User: The target is the bacteriophage T5 Orf172 DNA-binding domain-containing protein from Enterobacterales, and the binder is a 90-residue minibinder.

Target sequence: MLEAITPIYEGKAELINKQIAPIVDKFERGYLYVLRLTNGYTKIGISADPTLRLKSLKRGLRSTGVEFDKLWLSVSHINYKENEKEALSFLAEKKKDGEFFKVSFKEALSVVKDLSVKTSFSLEEVEEKEAQRAKFNNWLNDIHGLPRQQKN

Starting design: ENFSYEQIVDFFDDMAEELEVEVASVLKKSKSEELLEKYEAADDAYEELRDKLRNSPEEGEVDEELVELIKKFFEKKRELNEEIDRIENR

The predicted pose of the binder on its target:
């Protein structure tokens, strides 16, 4: 079932560490966020733990003079990875610098506010995900034995 | 069994998600700067792996560069897990 995406937080990004508890659900759920920087660039991203994610992003920016400004953070939902891909597709033509787009916070919000959230998997989907995970783990074991270089 | 690059990236996205949650839980208790640095190294390796997969739009064989990026990610993940163990075991 799909529902309209709604935020659990919108406001000054510096306040999130004091207001948002981390997700305790370790599997298949996460958040979509919109982060505006003081330099006028905006990032749309995803995280299972926005507090840790933003802390790491802030550390990466600390020598640049660029600060966080505003944050919009979605409800926790399972299709957050697909929602990121869809949101970024709507910004494909915009000027960017790495992961940051030269778009206003309002414009980025207009892109994400049209998204939908999925809150559960069907039984069939759960079974397929579990089967694929098992197959992938076997595949990983196989590639550890792959030759790094072939000789004649 | 062959996997598309999209399937491979989905799996590593899931692993990165699980790491983020686990590290956040430990950091809430310990506030270890060394753990945070090791997490960031693992996350950097994951992003490098993710970029390789996303910049290869066609289905192809797993090349040596992809194998090395996967091994690098697991090396950083192992180092991170060892630090978690040190913090929790003392």
């Amino acid at each position: 079932m799909l529902e309209a995406i709604t935020p659990i937080y919108e406001g000054k990004a510096e306040l999130i560490n004091k207001q948002i508890a981390p997700i305790v659900d370790k599997f298949e759920r996460g958040y979509l966020y919109v982060l505006r920087l003081t330099n006028g660039y905006t990032k749309i991203g995803i995280s299972a733990d926005p507090t840790l994610r933003l802390k790491s992003l802030k550390r990466g920016l600390r020598s640049t003079g660029v600060e966080f400004d505003k944050l919009w953070l979605s409800v926790s939902h399972i299709n957050y990875k697909e929602n990121e891909k869809e949101a970024l597709s709507f910004l494909a033509e915009k000027k960017k610098d790495g992961e940051f787009f030269k778009v206003s916070f309002k414009e980025a919000l207009s892109v994400v506010k049209d998204l939908s959230v999925k809150t559960s998997f069907s039984l069939e989907e759960v079974e397929e995900k579990e089967a694929q995970r098992a197959k992938f783990n076997n595949w990983l074991n196989d590639i550890h034995g792959l030759p790094r270089q072939q000789k004649n | 069994e062959n996997f598309s690059y999209e399937q491979i990236v989905d799996f590593f996205d899931d692993m990165a998600e699980e790491l983020e949650v686990e590290v956040a839980s430990v950091l809430k208790k310990s506030k270890s700067e060394e753990l945070l640095e090791k997490y960031e190294a693992a996350d950097d390796a994951y992003e490098e792996l993710r970029d390789k997969l996303r910049n290869s739009p066609e289905e192809g064989e797993v090349d040596e560069e992809l194998v090395e990026l996967i091994k690098k990610f697991f090396e950083k993940k192992r180092e991170l897990n060892e630090e978690i163990d040190r913090i929790e075991n003392r």

How does the design sit?

Reply: Its first two helices meet a largely polar patch, where binder E20 and D43 pair with target R53, and binder E33 and E40 with target R59. Binder F3, I8, F11, F12, I70 and F74 cover a hydrophobic stretch around target F136, W139 and L140. Nothing here comes from an assay; all structures and effects on binding are a model's predictions.

User: The first step is V to F at position 23 of the binder, where valine rests against target L52. What is the expected affinity change?

Reply: A predicted decrease, so the starting design remains the baseline. F23 finds no stable contact, although binder L27 now reaches target L52. The ring probably fits poorly where the compact valine sits.

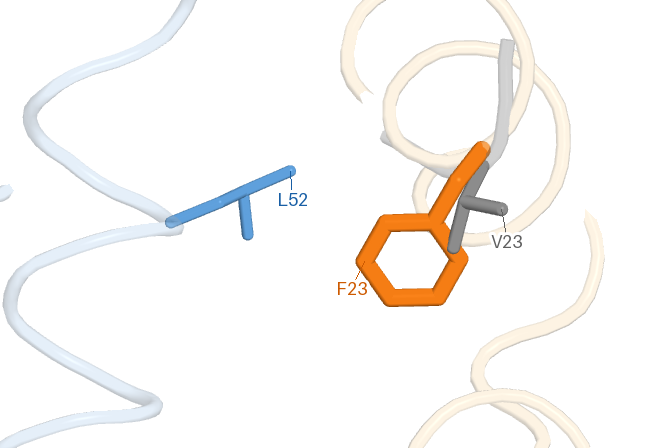
V to F at position 23 beside target L52, with the old side chain gray, the new one orange and the target's residues blue. In every panel, a dashed line is a polar contact in that particular model; the text counts only contacts that most of the models share.

User: Binder E20 hydrogen-bonds to target S47 and the A48 backbone, touches D49 and forms a salt bridge with R53. Does E to K at position 20 lose or gain affinity?

Reply: It is predicted to lose a great deal and is dropped. The binder can no longer be placed reliably, so there are no new contacts to read. Repulsion between lysine and target R53 is a plausible cause.

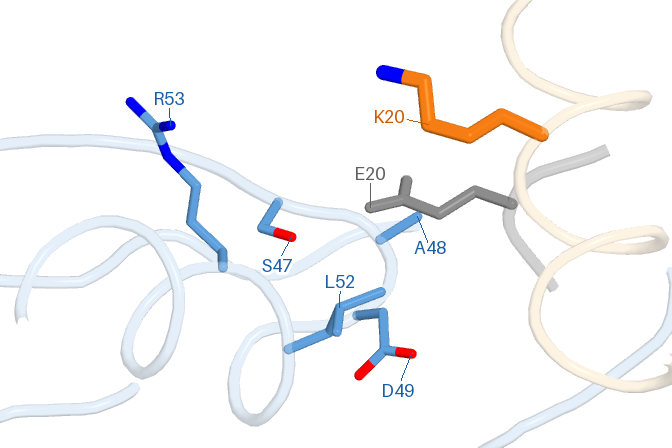
E to K at position 20, with target S47, A48, D49 and R53.

User: Take E to V at position 20 with E to R at position 40. E20 has those same contacts, while E40 hydrogen-bonds to target S56 and pairs with R59. Keep, cut, or indifferent?

Reply: Cut; predicted binding worsens sharply. Again no trustworthy pose emerges. Arginine facing target R59 may be repelled, but its effect cannot be separated from the valine's.

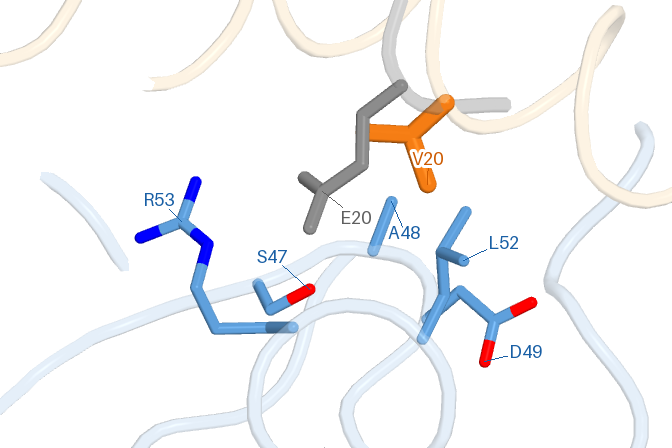
E to V at position 20, with target S47, A48, D49 and R53.

User: Binder K71 only grazes target H144. What's the likely effect of K to N at position 71?

Reply: Likely no real change, and the baseline stays. Asparagine brushes target H144, L146 and P147, suggesting an edge position where neither side chain contributes much.

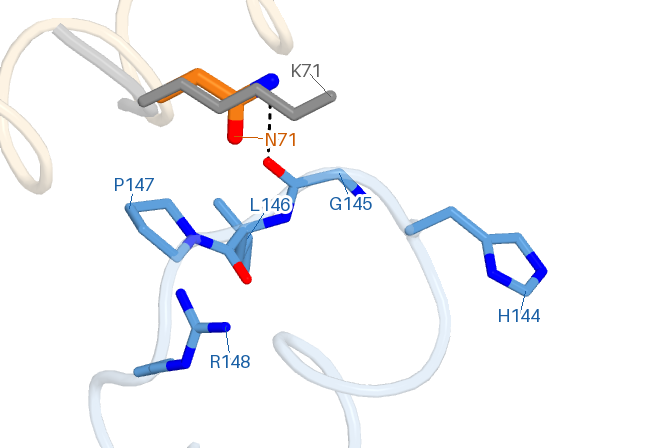
K to N at position 71, with target H144, L146 and P147.

User: Binder E17 bonds to target Y80, K81 and the backbone of E28 and R29, while binder E20 holds target S47, A48 and R53. What affinity change is expected from E to A at both positions 17 and 20?

Reply: None to speak of is predicted, so neither is adopted. The alanines hardly reach the target, but new salt bridges, binder D10 to target K81 and binder E47 to target R53, may compensate. E20 thus looks dispensable here, which suggests lysine's penalty comes from its charge or length.

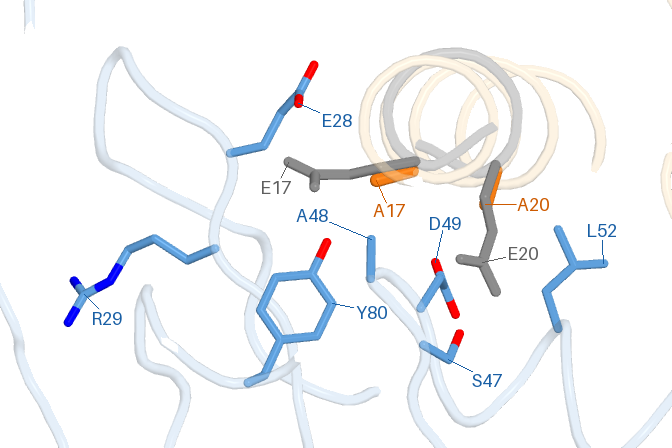
E to A at positions 17 and 20, with target A48, D49, L52 and Y80.

User: Binder D13 lies against target K81. Does D to S at position 13 lose or gain affinity?

Reply: It gains greatly in the prediction and becomes the baseline. Serine only skims target K81, binder E47 picks up target R53, and binder E17 loses its bonds to the target backbone. These contacts don't explain so large a gain, though thinning a crowd of acidic binder residues might help.

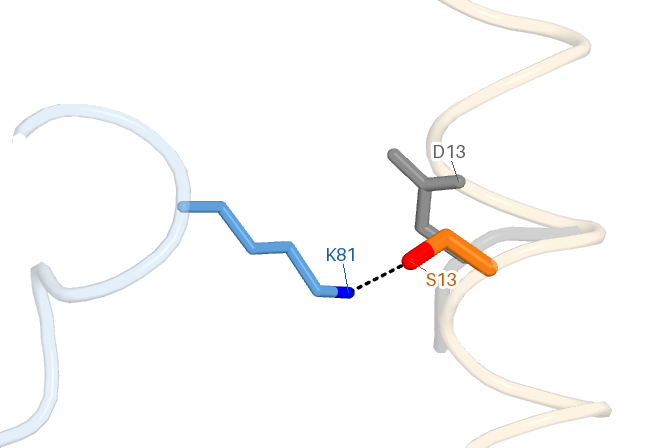
D to S at position 13, with target K81.

User: Give me a call on E to M at position 17 with A to G at position 24. E17 now contacts target A48, Y80 and K81, and A24 sits on target D49 and L52.

Reply: Keep; modelled binding improves, and both join the baseline. Methionine nestles against target I46, S47, A48 and Y80, glycine makes only faint contact, and binder V21 reaches target A48. A flexible nonpolar chain plausibly suits this patch, though neither substitution is tested alone.

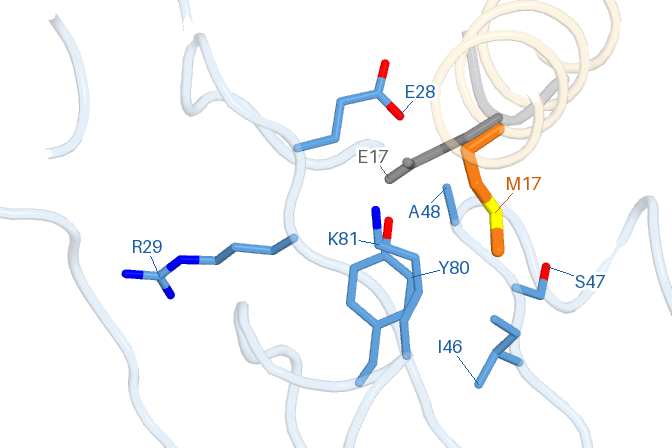
E to M at position 17, with target I46, S47, A48 and Y80.

User: What's the likely effect of L to F at position 36, Y to W at position 39 and V to L at position 67? L36 meets target K55 and R59, Y39 touches target L52 and hydrogen-bonds to R53, and V67 grazes target H144.

Reply: Likely no real change, so none is retained. Both new rings cover target L52 and S56, and L67 meets target I143. Binder E20 and V21 lose some packing, which may cancel any benefit.

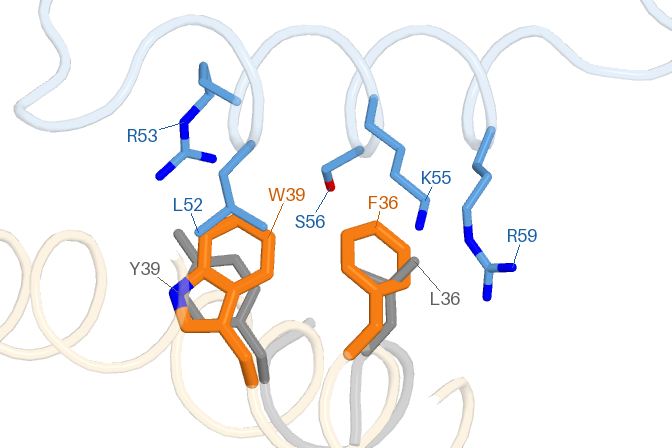
L to F at position 36 and Y to W at position 39, with target L52, R53, K55, S56 and R59.

User: What is the expected affinity change for V to L at position 67 alone, given valine's light touch on target H144?

Reply: Essentially none is expected, and valine stays. Leucine merely brushes target I143, apparently trading one marginal contact for another.

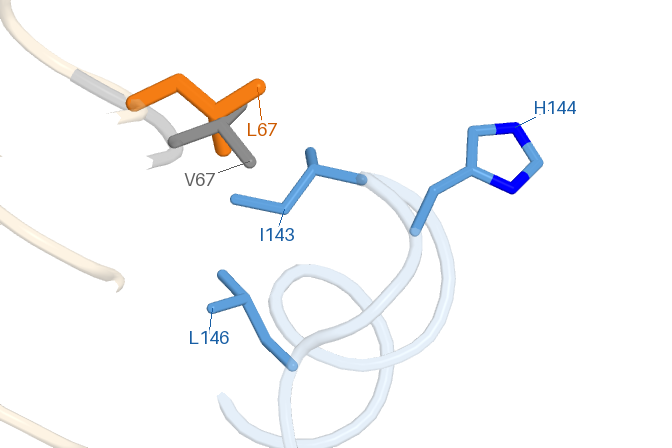
V to L at position 67, with target I143, H144 and L146.

User: Binder F11 leans on target R133 and F136, and binder F74 on target L140 and P147. Does F to L at both positions 11 and 74 lose or gain affinity?

Reply: Neither, by the prediction, and the baseline holds. L11 meets target Q132 and F136, while L74 shifts to target H144. Smaller hydrophobic side chains seem sufficient here.

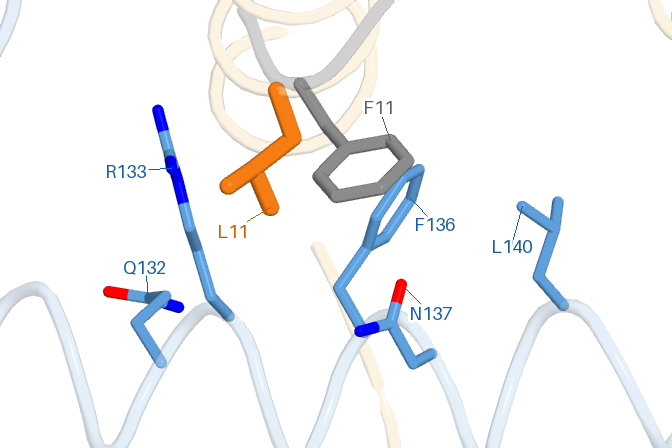
F to L at position 11, with target Q132, R133 and F136.

User: Consider D to F at position 14, E to L at position 37 and E to Q at position 40. D14 pairs with target K81 and R133, E37 skims target R59, and E40 bonds to target S56 and R59. Keep, cut, or indifferent?

Reply: Cut; computed binding is far worse. F14 lies against target R133, L37 and Q40 touch target R59, and Q40 bonds to the backbone of target S56. The salt bridges from positions 14 and 40 are gone, and packing probably cannot replace them, though no single substitution can be blamed.

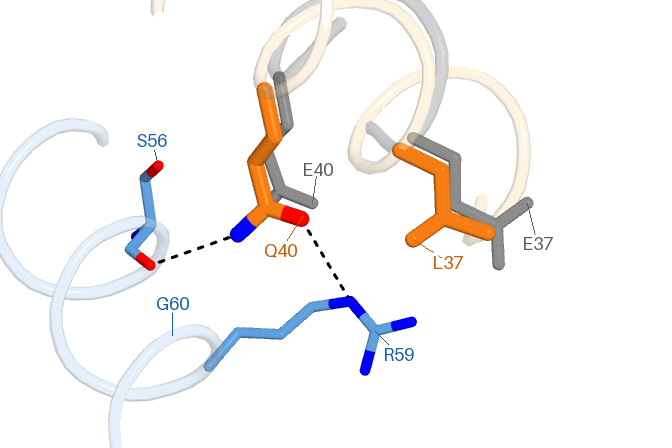
E to Q at position 40 and E to L at position 37, with target S56, R59 and G60.

User: Binder F12 rests on target F136. What's the likely effect of F to L at position 12?

Reply: Predicted binding hardly moves, so F12 stays. Leucine makes no lasting contact, but neighbouring binder residues may cover target F136 well enough.

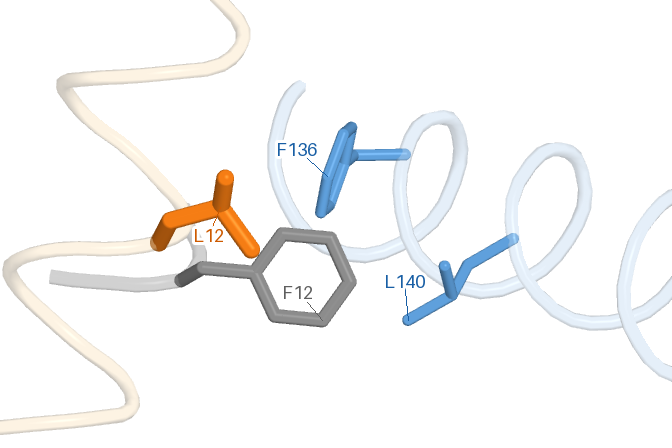
F to L at position 12, with target F136 and L140.

User: What affinity change is expected from S to T at position 13, K to R at position 28 and Y to W at position 39? S13 grazes target K81, K28 grazes target Q19, and Y39 contacts target L52 and R53.

Reply: A predicted increase, and all three enter the baseline. T13 settles against target K81, R28 forms a salt bridge with target D49, and W39 spreads over target L52, R53 and S56. A closer fit may be responsible, but the credit is unresolved, and W39 also appears in an earlier neutral combination.

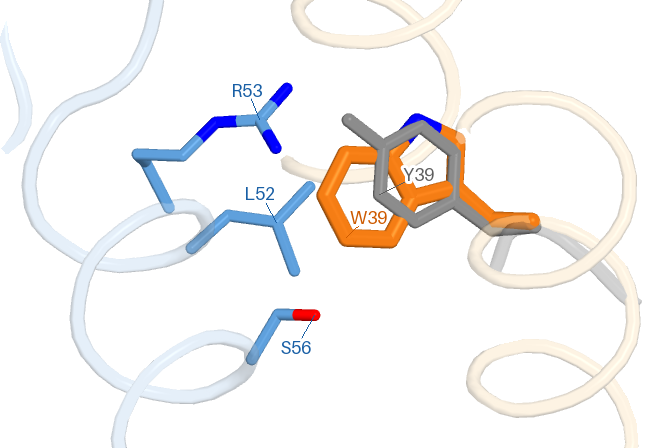
Y to W at position 39, with target L52, R53 and S56.

User: Take E to S at position 1, F to Q at position 11 and V to L at position 67. E1 skims target K135 and W139, F11 covers target Q132, R133 and F136, and V67 now rests on target H144. Is affinity lost or gained?

Reply: Neither is predicted, leaving the baseline unchanged. S1 brushes target W139, Q11 hydrogen-bonds to target R133 while still touching F136, and L67 meets target I143. Polar bonding may offset the loss of the ring.

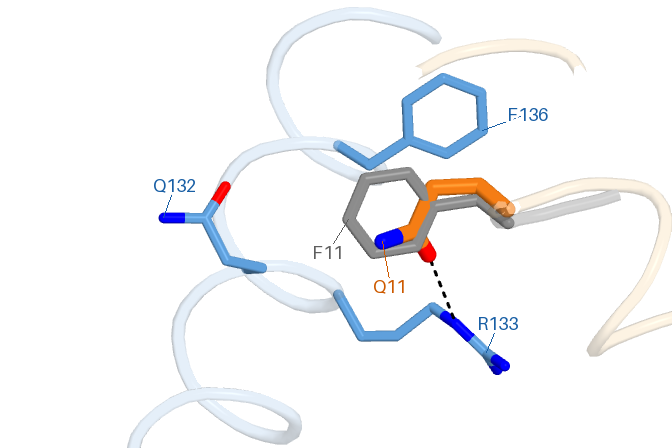
F to Q at position 11, with target Q132, R133 and F136.

User: Give me a call on E to I at position 1, D to Q at position 10 and E to W at position 47. E1 skims target K135 and W139, D10 pairs with target K81 near E82, and E47 with target R53 near E99.

Reply: Indifferent; modelled binding is flat, and none carries forward. I1 touches target K135, Q10 hydrogen-bonds to target K81, and W47 lies on target E99. Relief from nearby like charges may balance the lost salt bridges.

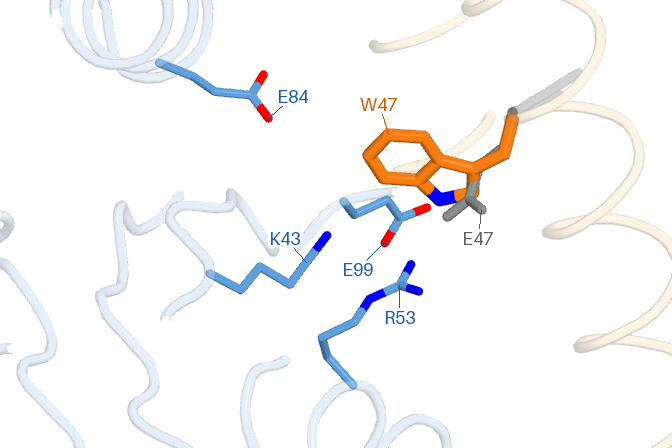
E to W at position 47, with target R53, E84 and E99.

User: What's the likely effect of I to L at position 8, R to E at position 28 and E to D at position 61? I8 sits on target F136 and W139, R28 pairs with target D49, and E61 has no regular partner.

Reply: Likely no real change, so the baseline stands. L8 keeps the same partners, while binder E28 and D61 have none. The bridge to target D49 therefore seems to matter little.

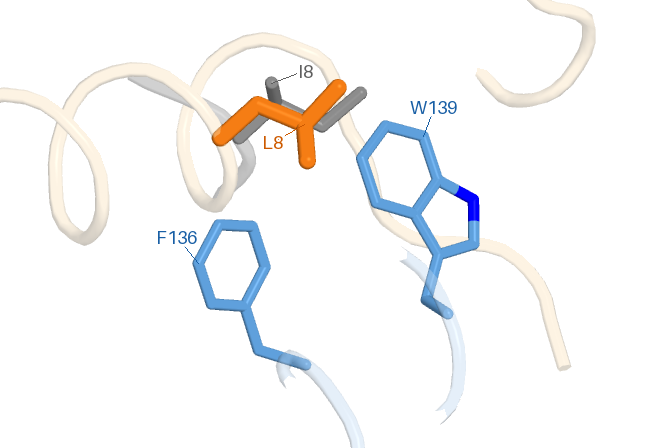
I to L at position 8, with target F136 and W139.

User: Binder E47 pairs with target R53, and binder R50 with target E99. What is the expected affinity change for E to Q at position 47 with R to N at position 50?

Reply: No appreciable change is computed, and neither is kept. Q47 lightly touches target R53 and E99, and N50 loses contact. These salt bridges may be worth little, especially as E47 also brings a like charge near target E99.

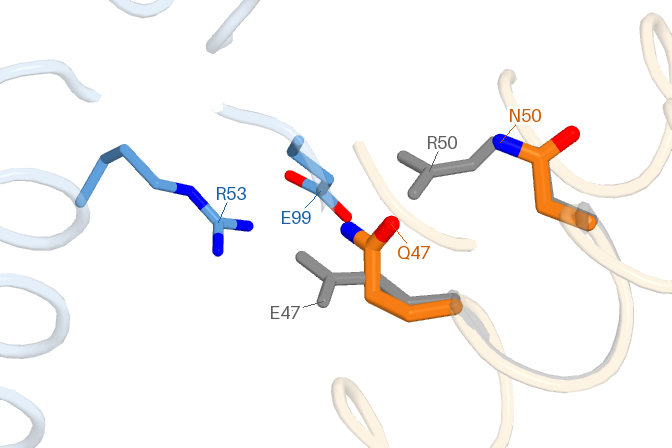
E to Q at position 47 and R to N at position 50, with target R53 and E99.

User: Consider R to H at position 54, V to T at position 62 and K to H at position 71. R54 pairs with target E84, V62 rests on target W139, and K71 grazes target H144. Does the variant lose or gain affinity?

Reply: Neither, as modelled, so it is set aside. H54 has no stable partner, and T62 and H71 make only glancing contacts around target I143. Binder R50 switches to target E84, perhaps covering for R54.

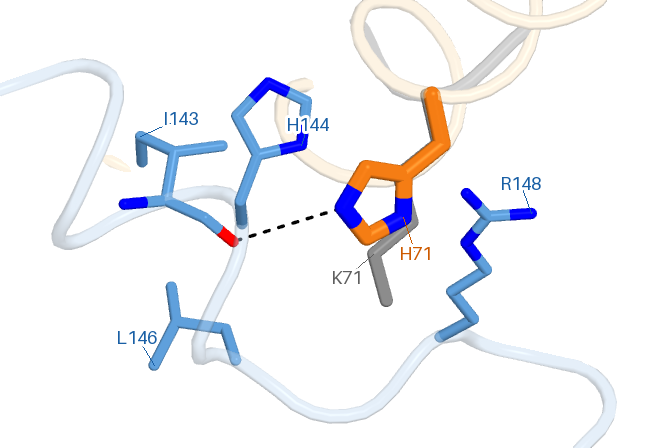
K to H at position 71, with target I143, H144 and L146.

User: Which design is best overall?

Reply: The baseline carrying T13, M17, G24, R28 and W39, which is predicted to bind far better than the start, with a confidently modelled interface.

Final design: ENFSYEQIVDFFTDMAMELEVEVGSVLRKSKSEELLEKWEAADDAYEELRDKLRNSPEEGEVDEELVELIKKFFEKKRELNEEIDRIENR

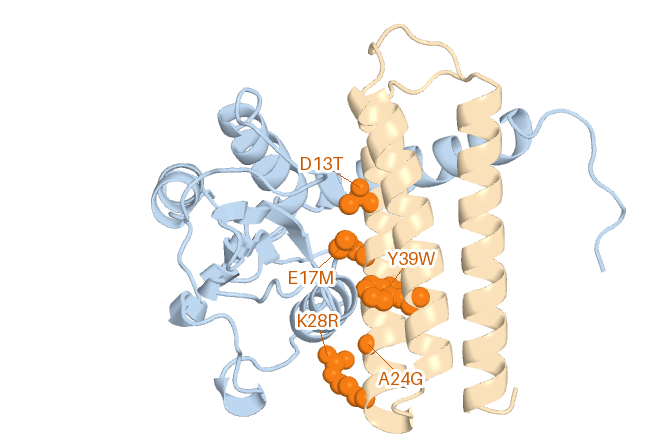
The final complex, with the target pale blue, the binder pale orange and side chains that differ from the start as orange spheres.

User: What does this target want from a binder?

Reply: The predictions favor acidic side chains facing its basic ones: binder D14 at target K81 and R133, binder E20 and D43 at target R53, and binder E40 at target R59. They also favor a small, neutral polar residue at binder position 13, the only gain traced to a single substitution. Binder M17 against target I46 and Y80, and binder W39 over target L52, belong to favorable combinations.

Binder F3, I8, F11, F12, I70 and F74 supply hydrophobic cover for target F136, W139 and L140, with leucine tolerated at several of those positions. The predictions argue against a bulky ring at binder position 23, lysine at 20, and combinations that strip the acid from 40 along with those at 20, or at 14 and 37.